# Editing a minibinder against a Cyanovirin-N domain-containing protein

The target was a Cyanovirin-N domain-containing protein from Aspergillus.

Target sequence: MTNVANPWASTYKPSSRSLISQNVYREHPKKKYSKSIRMSLRGFHTSSDTIVLKDKHILSSRCKRPDGTWSFSEIDLNNCLGNNNGKFVWGGDSFADSASQVHLALEGGEGKPMLHAQLNDRHGSVQSASVNLGECIQNEAGGLEYMHC

Starting binder sequence: DARLQALVRLLIELMKAAEEQQHKVGPEKVERINRLVRGAGRLVQAFASGELNSEEDAREIAADIRAAIAEVRSL

The two are predicted to dock like this:
């Protein structure tokens, strides 16, 4: 189970409209060139919202475009993450084939997108592993991309 | 968890509807769309974290997201 309680969760009462109202992102449209570089260095989560994990290995999110509109985007983490002896490795592949209890949590005050799993090691045991997806996944003009890190 | 994945798929449907609709409406309606998407996202994330975890919670979240999809498409 992951991080800090969602601020509204302890006072949550289901209703269709009041439960959905939330903060808006601010655009930072200064110097198009500089904004693109900053987005790459800070990870996709600093310019994205509605971050979820589909089917263990599909990262899905809304990513902000330079013009301030939002793009739905997905990336298959099996194409950029592997399992090296019970630890996540960037640049590998197919981590989900040897993973269980896979979940995504937004952690810390920055909302770091942490992927957690139980990964099989070379000895047949499982190891608890985690990785910050913001390390190497960037929002490139509204699309989630793996930046070979 | 099959219930979480059903909620995630509904949320993705909402996100896709929002992306399509944002190009067809003015800025006030875009802000309403954004609030609907973010609110739905927080509910699904609360279910994913275990803060909401009952079958009734899942049904209520699904109903809220379906209503949000309908609202987005009607703007």
């Amino acid at each position: 189970m992951t991080n800090v309680a969602n601020p509204w969760a302890s006072t949550y009462k289901p209703s269709s409209r009041s439960l959905i109202s939330q903060n808006v992102y601010r655009e930072h449209p200064k110097k198009k060139y500089s904004k693109s570089i900053r987005m790459s260095l800070r990870g996709f989560h600093t310019s994205s919202d509605t971050i979820v994990l589909k089917d263990k290995h599909i990262l899905s999110s809304r990513c902000k475009r330079p013009d301030g509109t939002w793009s739905f985007s997905e990336i298959d983490l099996n194409n950029c993450l592997g399992n090296n002896n019970g630890k996540f490795v960037w640049g590998g592949d197919s981590f989900a084939d040897s993973a269980s209890q896979v979940h995504l949590a937004l952690e810390g005050g920055e909302g770091k997108p942490m992927l957690h799993a139980q990964l099989n090691d070379r000895h047949g045991s499982v190891q608890s592993a985690s990785v910050n997806l913001g390390e190497c996944i960037q929002n490139e003009a509204g699309g989630l991309e793996y930046m070979h890190c | 968890d099959a219930r979480l994945q059903a909620l995630v798929r509904l949320l993705i449907e909402l996100m896709k509807a929002a992306e399509e609709q944002q190009h067809k409406v003015g800025p006030e309606k875009v802000e309403r769309i954004n609030r609907l998407v973010r609110g739905a996202g927080r509910l699904v994330q609360a279910f994913a974290s275990g803060e909401l975890n009952s079958e009734e919670d899942a049904r209520e979240i699904a109903a809220d997201i379906r209503a949000a999809i309908a609202e987005v498409r009607s703007l």

All structures and binding effects were evaluated in silico, and none was measured.

## Round 1: M15D+E19I

M15D+E19I was predicted to fall far short of the starting design. In binder helix 1, M15 had packed against target T50, S61, R62 and F72. E19 had formed a salt bridge with target R65 and hydrogen bonds to S71 and the F72 backbone. The variant could not be placed reliably on the target. Putting a charge into a packing site and removing a polar anchor could each have been costly, but their effects were not separated.

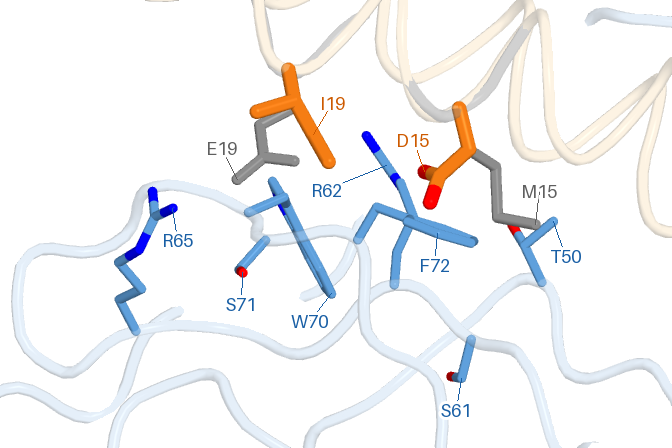
M15D+E19I laid onto the earlier pose near target M15-facing residues T50, S61, R62 and F72, along with R65 and S71, with old side chains gray, new ones orange and target residues blue. These views use one predicted model apiece and draw its polar contacts as dashes; the text goes by what most predictions agree on, which may be fewer bonds.

## Round 2: Q21R+H23K

Q21R+H23K was a predicted gain for binding and became the best design so far. In helix 1, Q21 had made no lasting contact, and H23 had only grazed target R65. Neither new side chain engaged the target steadily, although binder Q5 gained packing against target K54. The contacts did not clearly explain the gain or assign it to either edit.

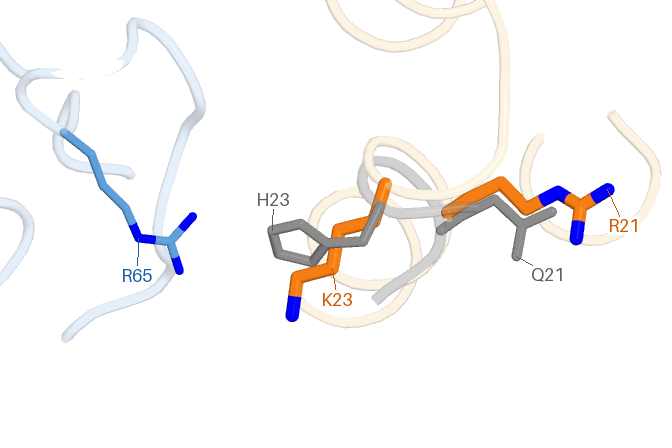
Q21R+H23K, shown with target R65.

## Round 3: N34Y

In terms of predicted binding, N34Y was a large step backward from the best design so far. N34, in helix 2, had hydrogen-bonded to target R62, and with tyrosine no dependable binding mode emerged. The bulky ring probably could not reproduce the small amide's fit beside the arginine.

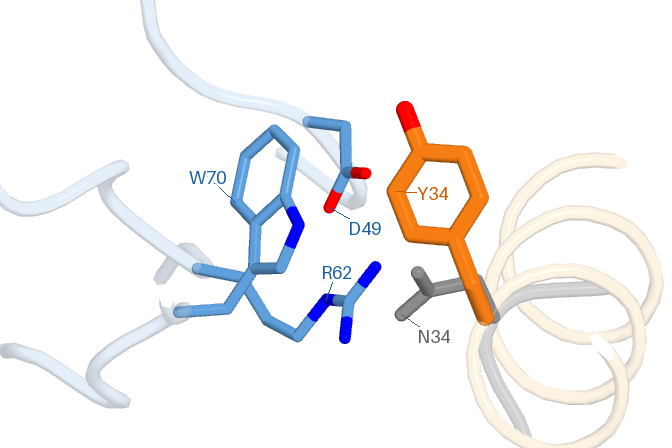
N34Y laid onto the earlier pose near target D49, R62 and W70.

## Round 4: L11K

Carrying L11K, the binder formed a far weaker modelled interaction than the best design so far. L11, in helix 1, had rested against target T50 and V52, whereas the variant's placement was uncertain. These small side chains offer a largely nonpolar surface, which likely could not compensate for burying a lysine's charge.

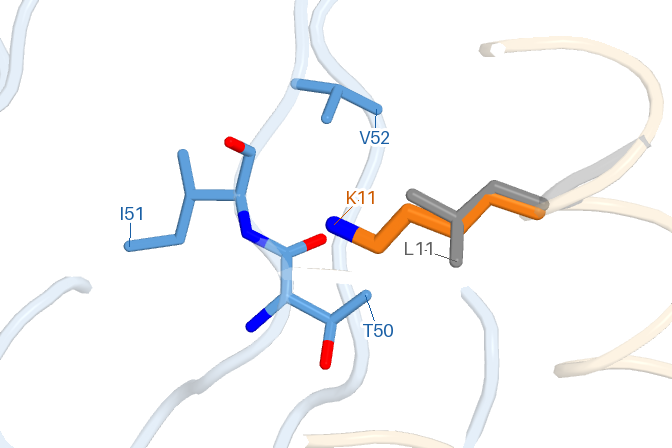
L11K laid onto the earlier pose near target T50, I51 and V52.

## Round 5: Q22W

The Q22W variant showed sharply reduced predicted binding. Q22, in helix 1, had packed against target T69 and hydrogen-bonded to the backbone of W70. No reliable complex was obtained with tryptophan, which may have been too large and rigid to reach that backbone as glutamine had.

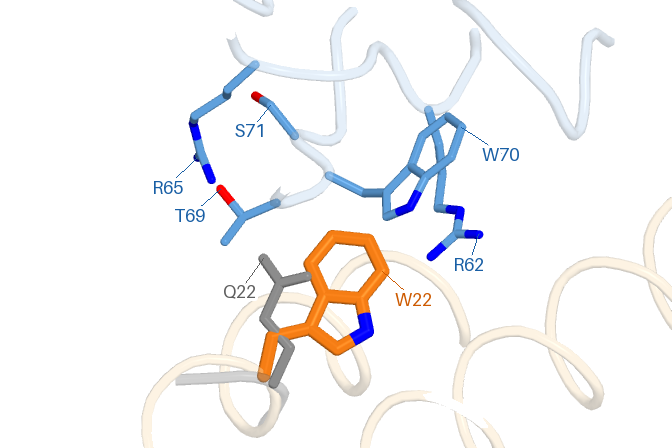
Q22W laid onto the earlier pose near target R65, T69, W70 and S71.

## Round 6: K16L

K16L was predicted to underperform the best design so far. Leucine at this helix 1 position still packed against target F72, as lysine had, but the binder shifted and its I12 lost contact with target S60. Lysine's flexible hydrocarbon stem may have suited the ring better than a branched side chain, despite leucine's greater hydrophobicity.

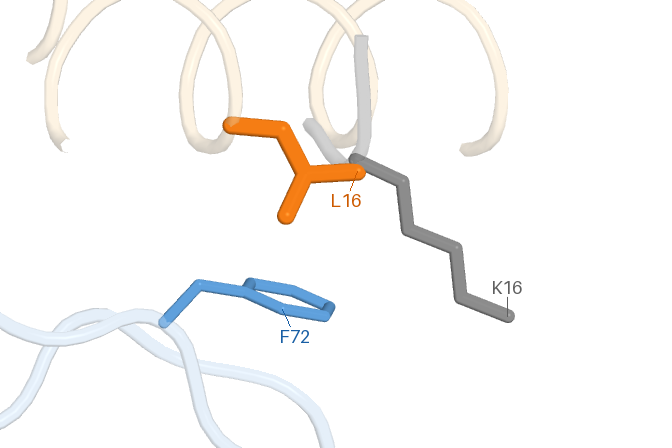
K16L, shown with target F72.

## Round 7: Q5N+G41P

Q5N+G41P amounted to a heavy loss for predicted binding. Q5, in helix 1, had packed against target K54 and hydrogen-bonded to the D55 backbone, while G41, in helix 2, had brushed target T50. The variant had no trustworthy pose. Asparagine has less reach than glutamine and proline tends to disrupt helices, so either edit could have been responsible.

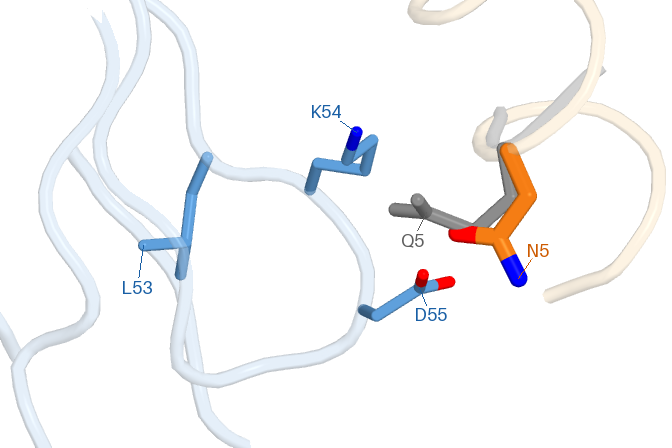
Q5N laid onto the earlier pose near target L53, K54 and D55.

## Round 8: V37S

For computed binding, V37S was a major setback. V37, in helix 2, had packed against target T50 and R62. Serine kept the R62 contact but lost T50, and the binder moved. The site appeared to need valine's nonpolar bulk to span both residues.

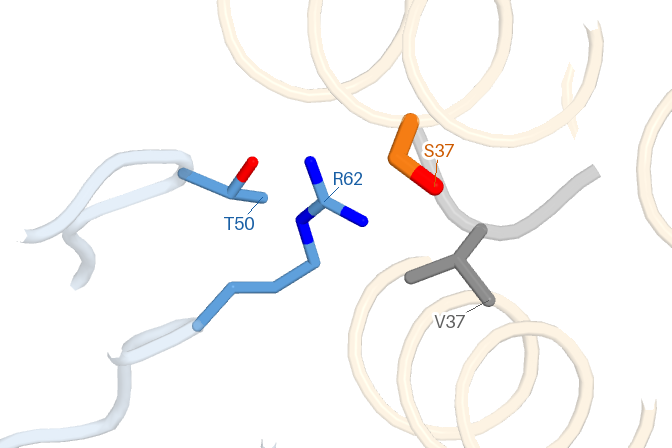
V37S, shown with target T50 and R62.

## Round 9: A40Q

With A40Q, the modelled interaction was stronger than that of the best design so far, and the edit was carried forward. Neither alanine nor glutamine at this helix 2 position touched the target consistently. The pose shifted, suggesting an indirect effect that the contacts left unexplained.

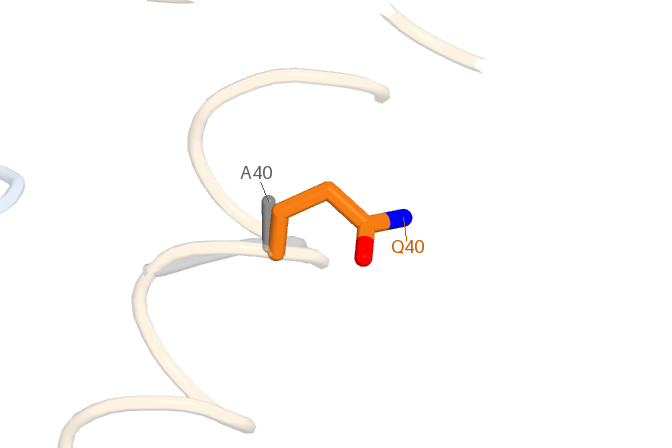
A40Q, with no target residue close enough to be drawn.

## Round 10: F47Y

The F47Y variant showed reduced predicted binding. This helix 2 position had no persistent target contact before or after the edit, yet the binder changed position. The added hydroxyl may have disturbed the binder's own packing, but the contacts offered no direct explanation.

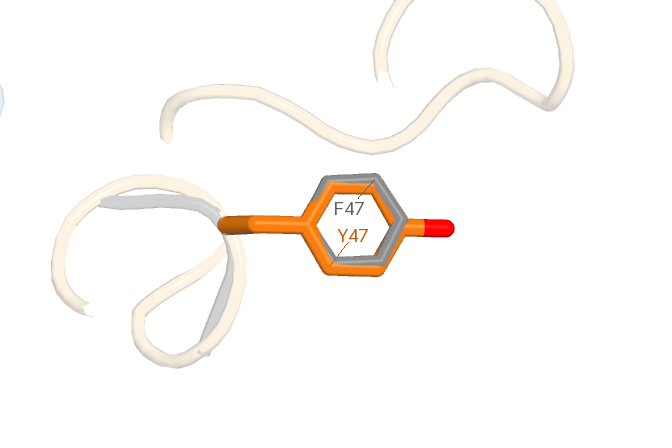
F47Y, with the old binder laid onto the new pose and no target residue close enough to be drawn.

## Round 11: D57S

D57S was predicted to outperform the best design so far and was retained. The edit removed a negative charge from helix 3, where neither side chain made steady contact with the target. The pose again moved, and no new contact accounted for the gain.

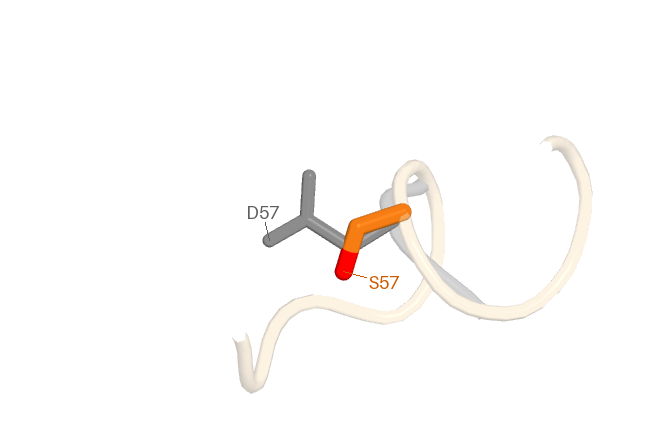
D57S, with no target residue close enough to be drawn.

## Round 12: Q45L

Q45L came out as a severe loss for predicted binding. Q45, in helix 2, had hydrogen-bonded to the backbone of target I51, and the leucine variant could not be docked with confidence. A purely nonpolar side chain was probably a poor neighbor for this polar stretch of backbone.

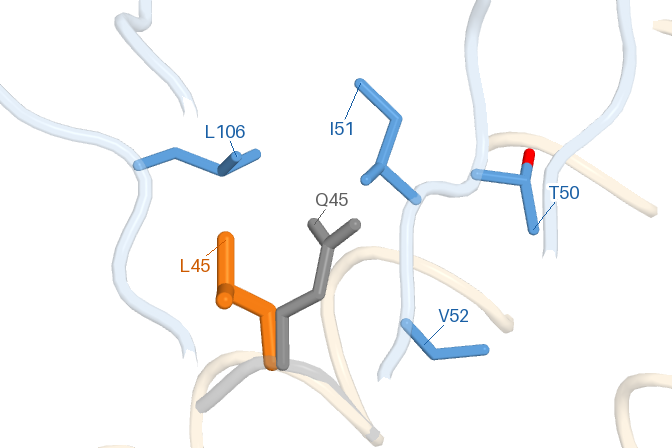
Q45L laid onto the earlier pose near target T50, I51, V52 and L106.

## Round 13: R38Q

In terms of predicted binding, R38Q was neither a clear gain nor a clear loss, and it was not kept. R38, in helix 2, had formed a salt bridge with target D49 while lying near the like charge of target R62. Glutamine hydrogen-bonded to D49 instead, and binder Q5 gained a hydrogen bond to the target L53 backbone. Relief from repulsion may have offset the lost salt bridge.

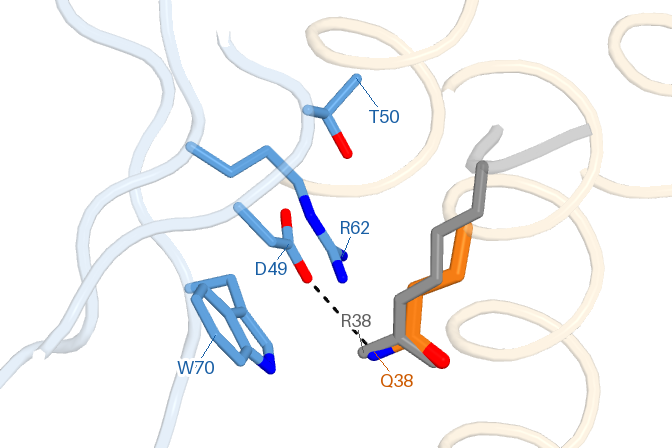
R38Q, shown with target D49, T50, R62 and W70.

## Round 14: N34V+R38F

Carrying N34V+R38F, the binder was expected to interact far more weakly than the best design so far. These helix 2 edits removed the polar groups that had engaged target R62 and D49, respectively, and no convincing pose remained. Hydrophobic side chains likely suited this charged patch poorly, although neither edit was tested alone.

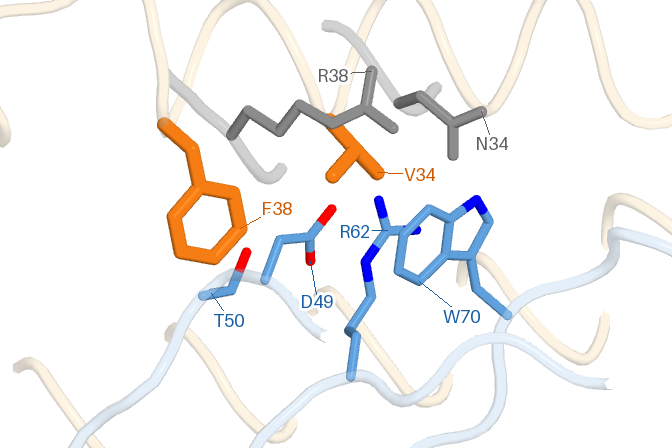
N34V+R38F laid onto the earlier pose near target D49, T50, R62 and W70.

## Round 15: Q22L+N34Y

The Q22L+N34Y variant showed greatly reduced predicted binding. It replaced the amides that had hydrogen-bonded to the target W70 backbone and R62, respectively, and its binding mode was unresolved. Because N34Y alone had caused a large loss in round 3, the result said little about Q22L.

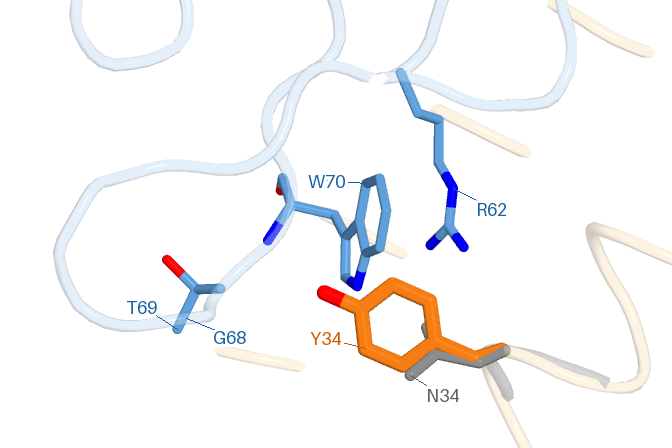
N34Y laid onto the earlier pose near target R62, G68, T69 and W70.

## Round 16: Q45N

Q45N was predicted to roughly match the best design so far and was not adopted. The shorter amide lost the hydrogen bond to the target I51 backbone and only skimmed I51, V52 and L106. The binder shifted, and its Q5 gained a hydrogen bond to the target L53 backbone, which may have compensated. Set beside Q45L, this suggested that polarity at binder position 45 mattered more than the particular bond.

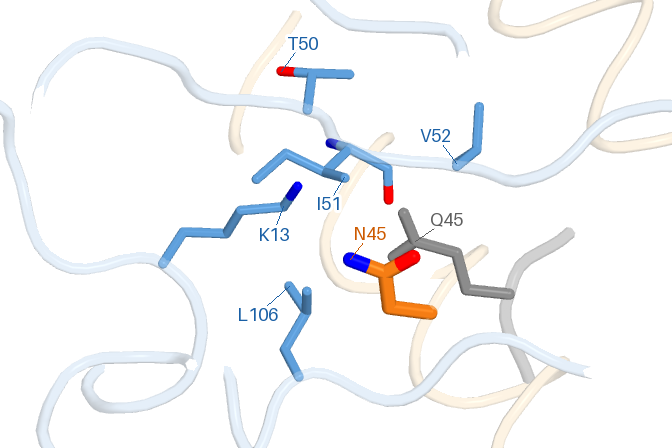
Q45N, shown with target T50, I51, V52 and L106.

## Final design: Q21R+H23K+A40Q+D57S

The best design overall came from round 11 and was predicted to bind far better than the start, with a confidently modelled interface. None of its edited residues contacted the target steadily, so the improvement was presumably indirect.

Final binder sequence: DARLQALVRLLIELMKAAEERQKKVGPEKVERINRLVRGQGRLVQAFASGELNSEESAREIAADIRAAIAEVRSL

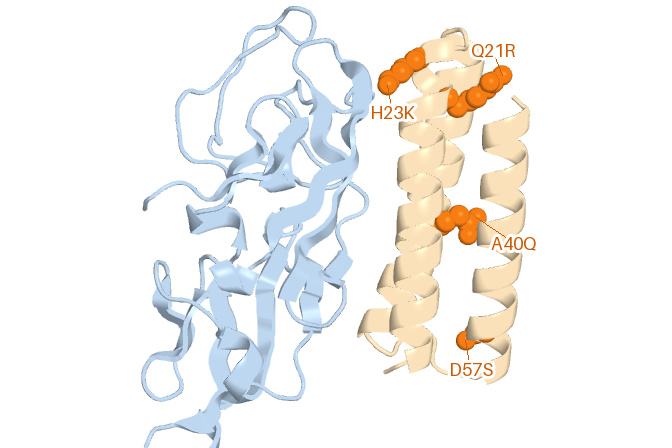
The final complex, with the target pale blue, the binder pale orange and the side chains that differ from the start as orange spheres.

## What the predictions favored for this target

The predictions favored nonpolar packing against the target's strands and neighboring T50, supplied by binder V8, L11, I12, M15 and V37. Single edits supported keeping L11 and V37 hydrophobic, and lysine was preferred to leucine at binder position 16, against target F72. V8 and I12 were never varied, and M15 changed only together with E19.

Around this packing, the predictions favored polar side chains: a small amide at binder position 34 for target R62, glutamine at 22 for the W70 backbone, arginine or glutamine at 38 for D49, and either amide at 45 near I51. Binder Q5 and R9 engaged target D55, and binder E19 engaged R65, S71 and F72, although their individual contributions were not isolated.

The changes to avoid were charged or small polar residues at the hydrophobic positions, and bulky aromatic or nonpolar replacements for the hydrogen-bonding amides. Predicted gains came only from positions outside the steady contacts, though F47Y showed that such positions could also be costly to change.